The starting design was an antibody Fv against an acyl carrier protein from Streptomycetaceae. It sat across a largely helical face of the target, with the VH loops making nearly all the contacts. All structures and binding outcomes here were computed, and none was measured.

Target: MDEEIRQVIAGAPKLRDIVPGLPADADLWDAGMDSVTSVQMMLLLEDHYGVEFPQAVLTRETFTSIRSIGSALAPLLDEQRATPR

Starting design: VH: EVQLVESGGGLVQPGGSLRLSCVASGLTFKRHTMSWVRQAPGKGLEWVSAISRRGRYTYYSDSVKGRFTISRDSSMNTLYLQMDSLRVEDTAVYFCAREERILPRGGGPYGKIIEYWGQGTLVTVSS VL: QSVVTQPPSVSAAPGQKVTISCSGGSFNFGNYVVSWYQQLPGTAPKLLIYDKNNSESGIPDRFSGSKSGTSATLDITGLQTGDEADYYCGTYDGSSSSFVFGGGTKLTVL

Predicted complex (target, then binder):
């Protein structure tokens, strides 16, 4: 999942040059993500996976790293398989 | 430029129903949570309901739960509020609004804001 | 009950400074953004500012905000008669997944 997330968020222009060498647990904000780019990243992830992040997961911890994004996506993807369509 | 235009307000009897519409112009309707905020005459603002950009999540204030239904149609850039079992206390100007998600940056504040507002449509519930 | 409190009214002369407070009482703002809305008479509300940054092009620098724990403030300097309006603070309430406005403050410029 980490590699798939990496490819998706690289679609945001400011992350494209940062993400290829970035460890999955590295802090995205320390690596140069800003608030505009974070919204772009969230939209790309939602569109790619066909999910929406509920307001309750909109925290620093969730969007800190590629790995923490994956941890937040996993239960949403499980819900999607349980309620397809 | 974002514009939000509400319609569908009017006079309705208690127990009646009314459907509000809000047409959004601009490139970004589908990228945003949309909401309804109301203001009773001479009173403050009350957030009523919101719907996520893809429609998966809907949220309601306790004052309208079970009576109001929010929905959206991305192909028509339109937000709806179906209001059933209307009460006199639902009398208000109803504003369509576009929310923005605010993500944390370095431990800074986060949450959401109400970025753009329509001009409102008046709903009067009276015998 | 979570009630966000504002003074019902404030007033000052043209050119002066006012501060409008927004207090959570039992509501804790936590790390949530506090935003401020201006409603001129007979018009829809407008987003004025959130956090310390101006959010919209055209908002004068004389509007500024701050937040500390369970309170937030809007400062308006160099008051003009066109600033007469109702002002609302607002914030996300994570406990109910809702948005909460303060009760509003009527600013009169005398």

Numbering runs sequentially along each chain. In CDR-H2, VH R53 and R54 faced an acidic patch formed by target E46, D47 and E52, while VH R31 of CDR-H1 rested on nearby L43. In CDR-H3, VH R101, L103 and Y110 covered a more hydrophobic surface around target M42 and L58. VL Y92 lay against target Q55.

## Mutant 1

VH R53K+R101G+Y110A with VL Y92F was a predicted regression from the starting design. VH K53 kept the salt bridge to target E46 but lost the one to D47. Without a side chain, VH G101 gave up target M42, L58 and E46, and VH A110 no longer covered T59. VL F92 still met target Q55. The thinner hydrophobic cover probably contributed.

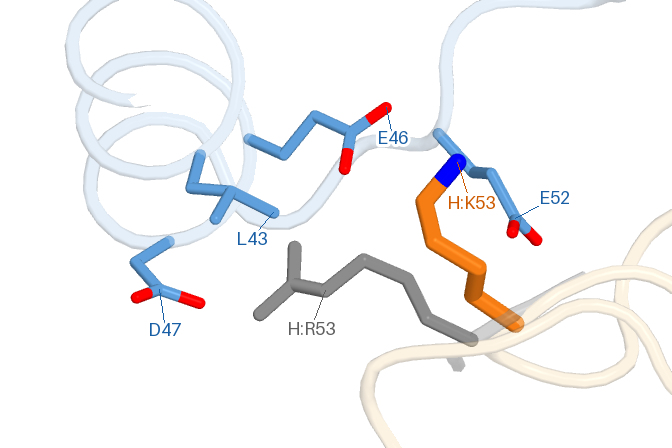
VH R53K beside target L43, E46, D47 and E52, with the old side chain gray, the new one orange and target residues blue. Here and below, any dashes link polar atoms that lie close in one sampled model; the discussion ignores those that don't recur across predictions.

## Mutant 2

VH S52T+R56L+Y110F+E115D was a predicted gain for binding and became the incumbent. The pose shifted, and VH F110, lacking tyrosine's hydroxyl, added contact with target M42 and backbone hydrogen bonds to Q55 and L58. VH L56 traded a salt bridge with target E79 for contact with V51 and R85. VH T52 kept the hydrogen bond to target E52, and VH D115 stayed outside the interface. Better nonpolar fit was a plausible cause, though no mutation was isolated.

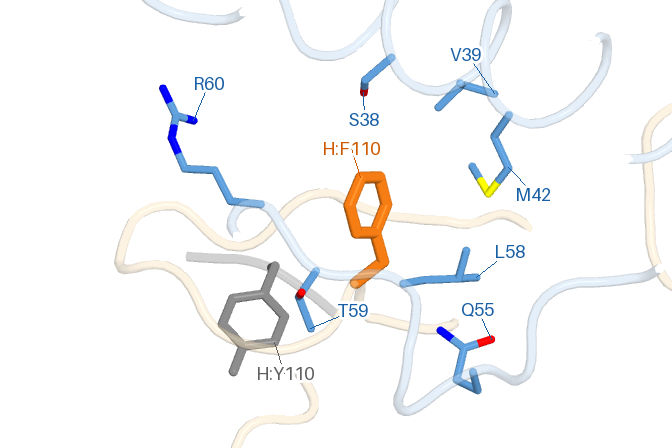
VH Y110F among target M42, Q55, L58 and T59.

## Mutant 3

With VH R31K+Y57N+R101Y+P109Q, predicted binding was essentially unaffected, and the incumbent stayed. VH Y101 lost the salt bridge to target E46 but added V39 to its hydrophobic contacts. VH N57 hydrogen-bonded to target E52, while VH K31 and Q109 only grazed the surface. Gains and losses may have cancelled.

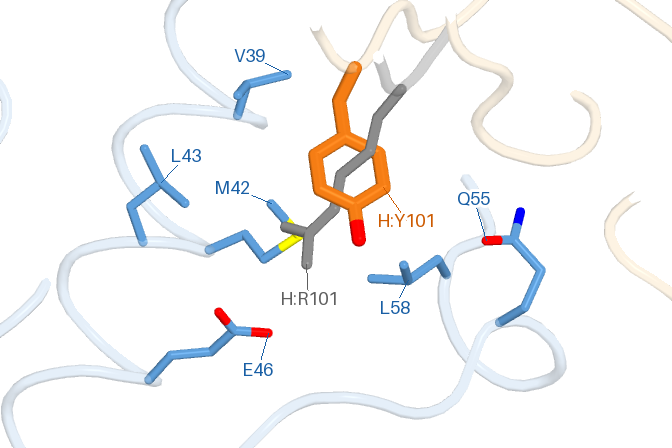
VH R101Y near target V39, M42, E46 and L58.

## Mutant 4

Grafting VH T52I+R54D+L56G+F110E onto the incumbent greatly loosened its predicted grip. No reliable pose emerged, so only the old contacts offered clues. VH D54 would have faced target D47 with like charge, and VH E110 would have brought a carboxylate to M42 and L58. VH I52 lacked the hydroxyl for target E52, and VH G56 had no side chain to lay against V51.

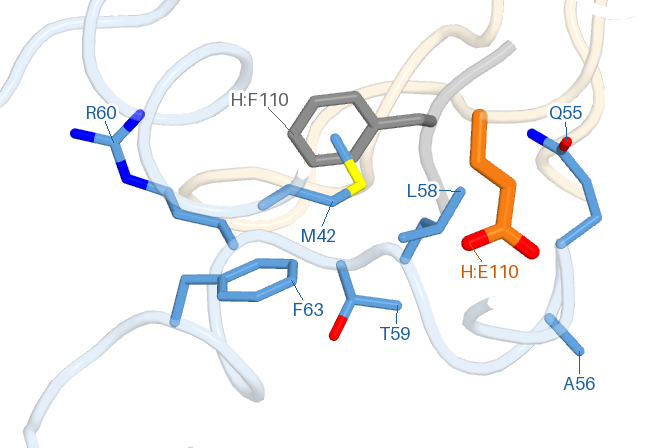
VH F110E, overlaid on the earlier pose, near target M42, L58 and T59.

## Mutant 5

VH G108N+P109I with VL Y32R was a large predicted improvement and became the incumbent. VH N108 formed a main-chain hydrogen bond with target R60, which glycine had only brushed. VH I109 touched the target lightly, and VL R32 made no lasting contact. Nearby, VH L103 gained a backbone hydrogen bond to target S35, and VH F110 reached W29. The benefit may have come from a better-seated CDR-H3 more than from the new side chains' own contacts.

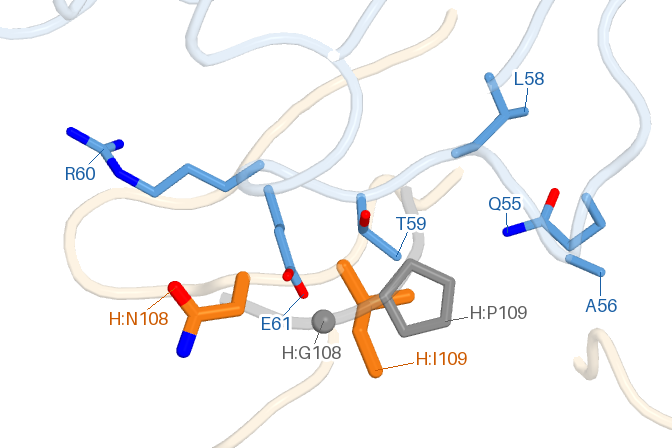
VH G108N+P109I beside target L58, T59 and R60.

## Mutant 6

VH G55D+L56I+I109D with VL Y92R was a large predicted loss for binding. VH I56 kept target V51 but lost leucine's contact and backbone hydrogen bond with E52, and VH R53 lost its bond there too. Neither aspartate found a firm partner, while VL R92 still met target Q55. Added negative charge and a β-branched residue may have unsettled CDR-H2 beside the acidic patch.

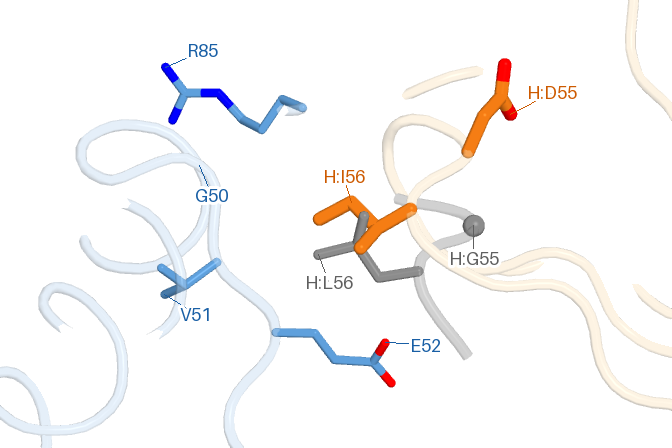
VH G55D+L56I near target G50, V51 and E52.

## Mutant 7

As for VH R31K+T33A+L56Q with VL K52N, predicted binding held about level, and the incumbent was retained. VH K31 still rested on target L43. VH Q56 gave up target V51 but kept the backbone bond to E52 and added one from its side chain, so this position apparently did not require a hydrophobe. VH 33 and VL 52 had no lasting contacts before or after.

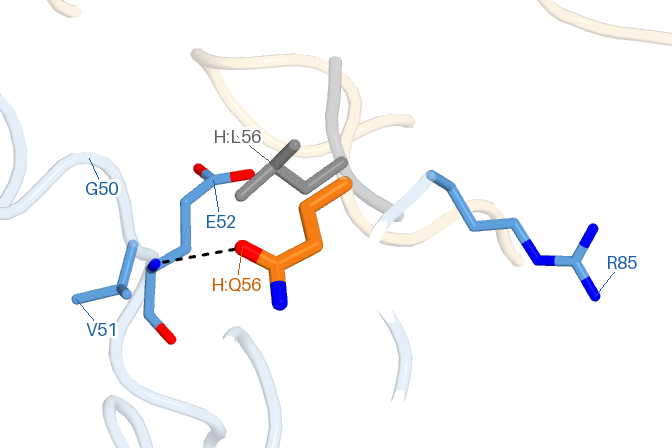
VH L56Q beside target V51 and E52.

## Mutant 8

Adding VH R54H+L56E+N108W+I109Y sharply weakened the modelled grip, and the complex could not be placed with confidence. Histidine, mostly uncharged, was unlikely to replace the salt bridge from VH R54 to target D47, and VH E56 put an acid beside E52. The bulky VH W108 and Y109 may also have disturbed the loop's bond to target R60.

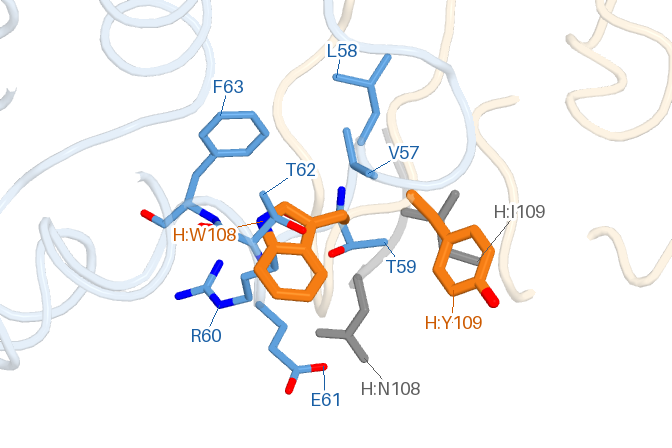
VH N108W+I109Y, overlaid on the earlier pose, near target T59, R60 and E61.

## Mutant 9

VH R54F+Y57E+G107L was a large predicted regression. The pose shifted, and VH F54 lay against target G50 and V51 with no salt bridge to D47. VH E57 only skimmed target E52, and VH T52 lost its hydrogen bond there. VH L107 reached target W29, S38, M42 and F63, but this hydrophobic contact apparently could not offset the damage at the acidic patch.

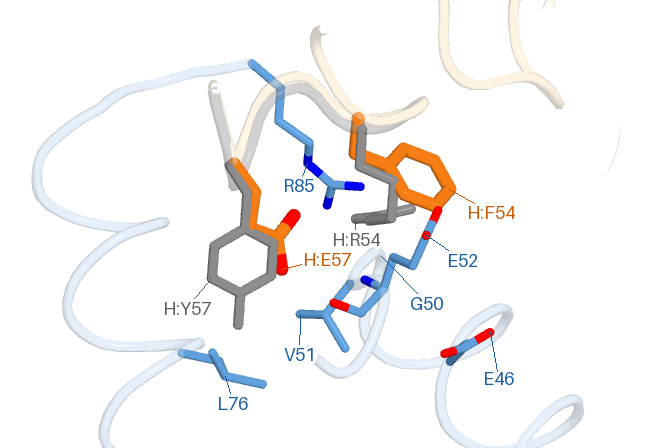
VH R54F+Y57E near target E46, G50, V51 and E52, with the old binder overlaid on the new pose.

## Mutant 10

VH R53H+R54Y+L103W+F110L was a heavy loss for predicted binding. VH H53 and Y54 offered hydrogen bonds to target E46 and D47 in place of salt bridges. VH W103 spread more widely than leucine, reaching target M42 and F63, while the smaller VH L110 lost W29 and T59. Again, extra contact from one residue did not seem to make up for lost charge pairing.

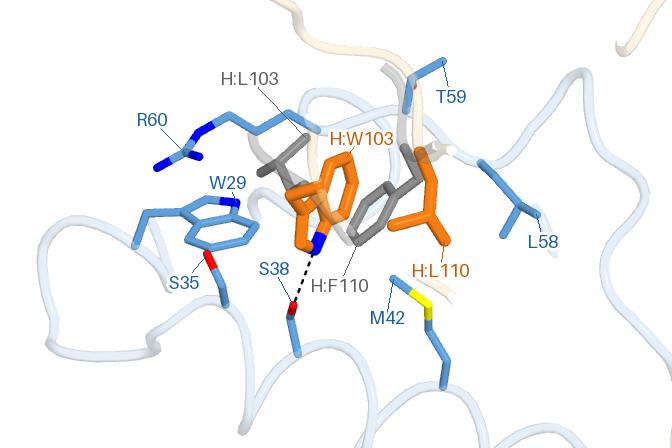
VH L103W+F110L among target W29, S35, M42 and L58.

## Mutant 11

On the matter of VH R101Y+I109S with VL S97D, predicted binding suffered. VH Y101 kept target M42 and L58 but lost the E46 salt bridge, this time without gaining V39. VH S109 and VL D97 made only glancing contacts. VH F110 also came away from target W29 and M42, which may explain why this mutant fared worse than mutant 3, which shared R101Y.

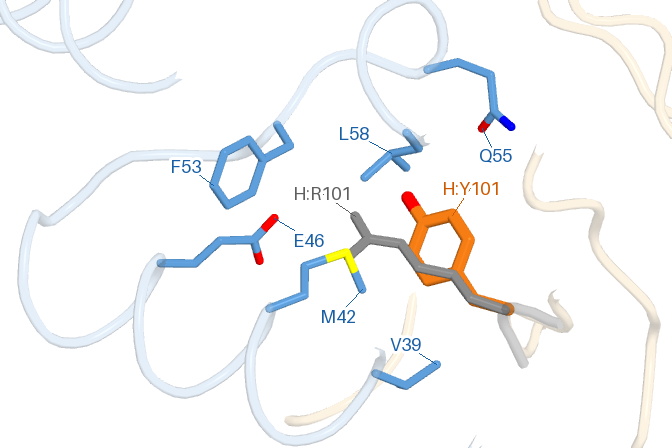
VH R101Y near target M42, E46 and L58.

## Mutant 12

Grafting VH R31I+L103K with VL G94Y onto the incumbent severely loosened its predicted hold, leaving no trustworthy pose. VH K103 placed a positive charge where leucine had met target W29 and R60, a likely mismatch. VH I31 shortened the side chain that had reached target L43, and VL Y94 added bulk near Q55.

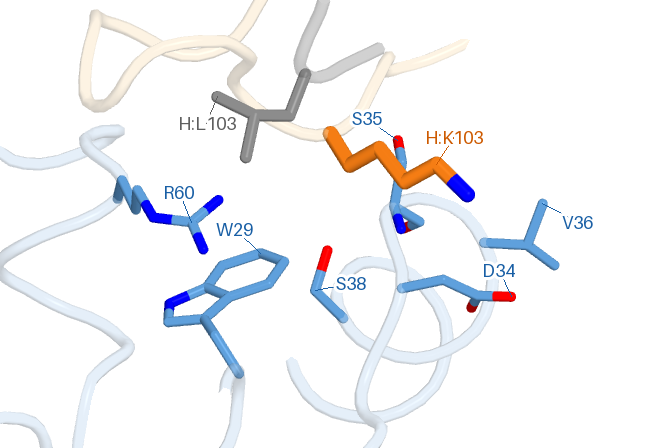
VH L103K, overlaid on the earlier pose, near target W29, S35 and R60.

## Mutant 13

VH T52I+R53G+L56P+Y57S ranked far below the incumbent in predicted binding. No dependable pose was found. All four original residues had engaged target E52, and VH R53 had also paired with E46 and D47. Glycine removed that charge, and proline, which has no backbone NH, may have distorted CDR-H2.

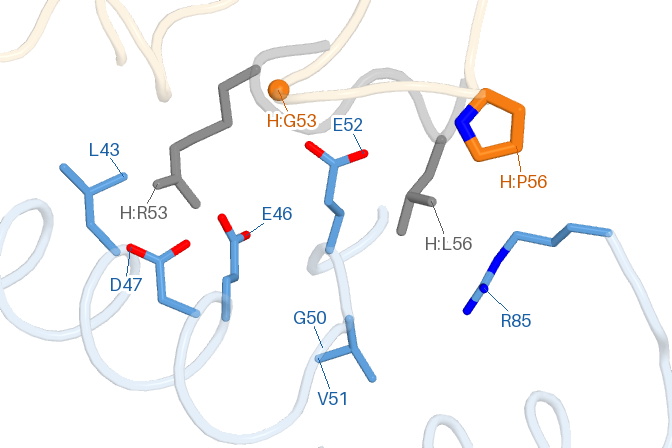
VH R53G+L56P, overlaid on the earlier pose, near target E46, D47, V51 and E52.

## Mutant 14

VH R53Y+I102R with VL G94I was a predicted loss for binding. VH Y53 hydrogen-bonded to target E46 and kept the backbone bond to E52, but lost L43 and the salt bridges. VH R31 picked up target D47, perhaps softening the loss. VH R102 stayed peripheral, and VL I94 settled against target Q55.

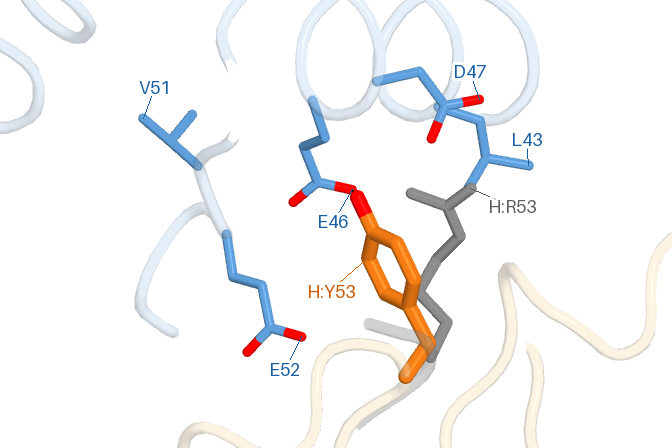
VH R53Y beside target L43, E46, D47 and E52.

## Mutant 15

With VH R53K+G107S+I109F, predicted binding suffered badly. VH K53 kept salt bridges to target E46 and D47 but lost L43 and the backbone bond to E52. VH R54 lost its own salt bridge, and VH T52 its hydrogen bond. VH S107 made no lasting contact, while VH F109 met target T59. Keeping the charge was apparently not enough, although the CDR-H3 mutations may have shared the blame.

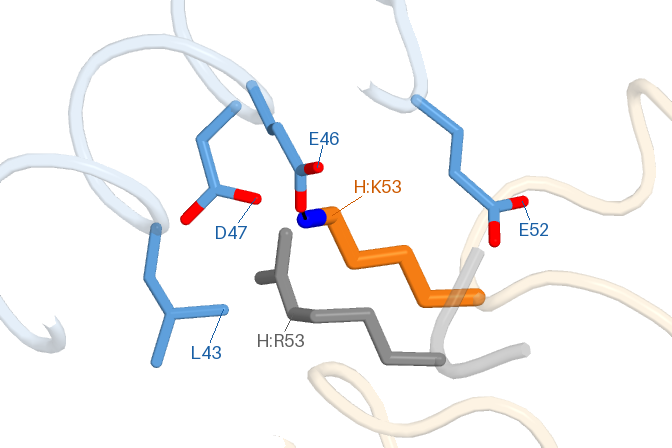
VH R53K beside target L43, E46, D47 and E52.

## Mutant 16

Introducing VH R31G+R54Y+Y57R with VL Y92D greatly weakened the predicted grip. VH G31 lost target L43, VL D92 lost Q55, and VH Y54 reduced the D47 salt bridge to a hydrogen bond. VH R57 bonded to the backbone of target E52 without forming a salt bridge, suggesting that positive charge had to be well placed to help.

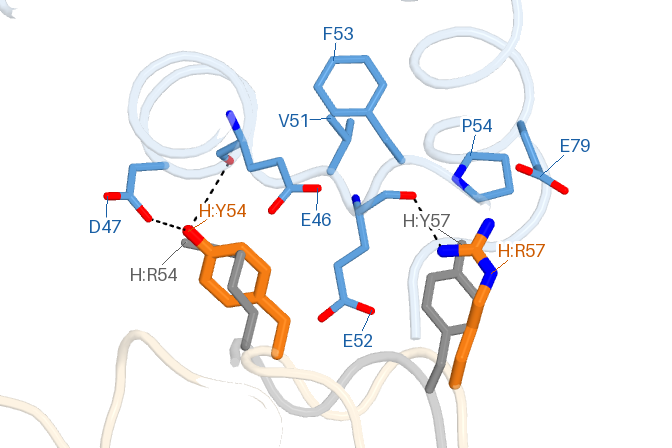
VH R54Y+Y57R near target E46, D47 and E52.

## Mutant 17

VH R53T+R101Y+N108A was a steep predicted regression, with no credible pose. The mutations removed both arginines that had paired with target E46, a likely cause. VH A108 could in principle still make the main-chain bond to target R60, so its role was unclear.

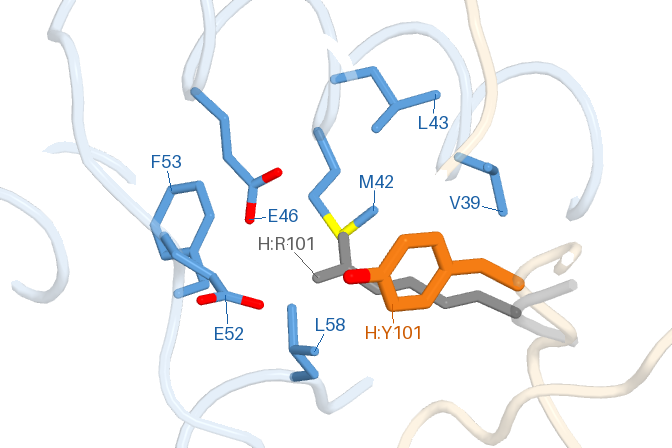
VH R101Y, overlaid on the earlier pose, near target M42, E46 and L58.

## What the target wants

The best design was mutant 5, carrying VH S52T+R56L+G108N+P109I+Y110F+E115D with VL Y32R. It was predicted to bind far better than the start, with a confidently modelled interface.

Final design: VH: EVQLVESGGGLVQPGGSLRLSCVASGLTFKRHTMSWVRQAPGKGLEWVSAITRRGLYTYYSDSVKGRFTISRDSSMNTLYLQMDSLRVEDTAVYFCAREERILPRGGNIFGKIIDYWGQGTLVTVSS VL: QSVVTQPPSVSAAPGQKVTISCSGGSFNFGNRVVSWYQQLPGTAPKLLIYDKNNSESGIPDRFSGSKSGTSATLDITGLQTGDEADYYCGTYDGSSSSFVFGGGTKLTVL

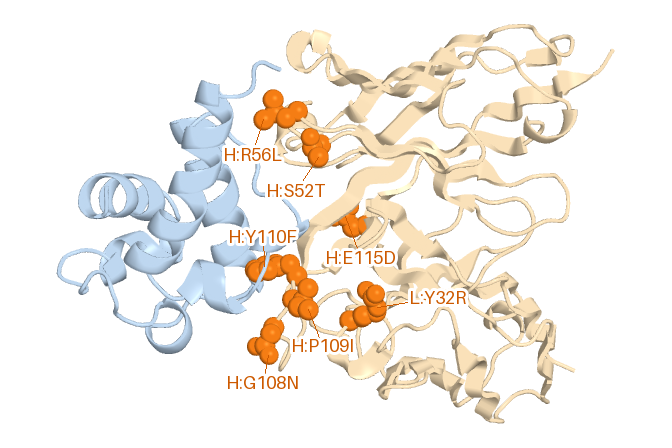
The final complex, with the target pale blue, the binder pale orange and side chains that differ from the start as orange spheres.

The predictions favored arginine at VH 53 and 54, facing target E46 and D47. Every mutant that replaced either fared worse, even with lysine at 53, though other mutations always came along. Around target E52, they favored a small hydroxyl side chain at VH 52 and preserved CDR-H2 backbone bonds, with leucine or glutamine at VH 56. Arginine or lysine at VH 31 suited target L43.

On the hydrophobic surface around target W29, M42 and L58, they favored leucine at VH 103 and phenylalanine at VH 110, with main-chain bonds from VH N108 and F110 to target R60 and L58. Arginine at VH 101 linked the two patches, though tyrosine was tolerated once. VL Y92 covered target Q55 at the edge.

The predictions argued against acidic residues in CDR-H2, charges at VH 103 or 110, and giving up the CDR-H2 salt bridges in exchange for more hydrophobic contact.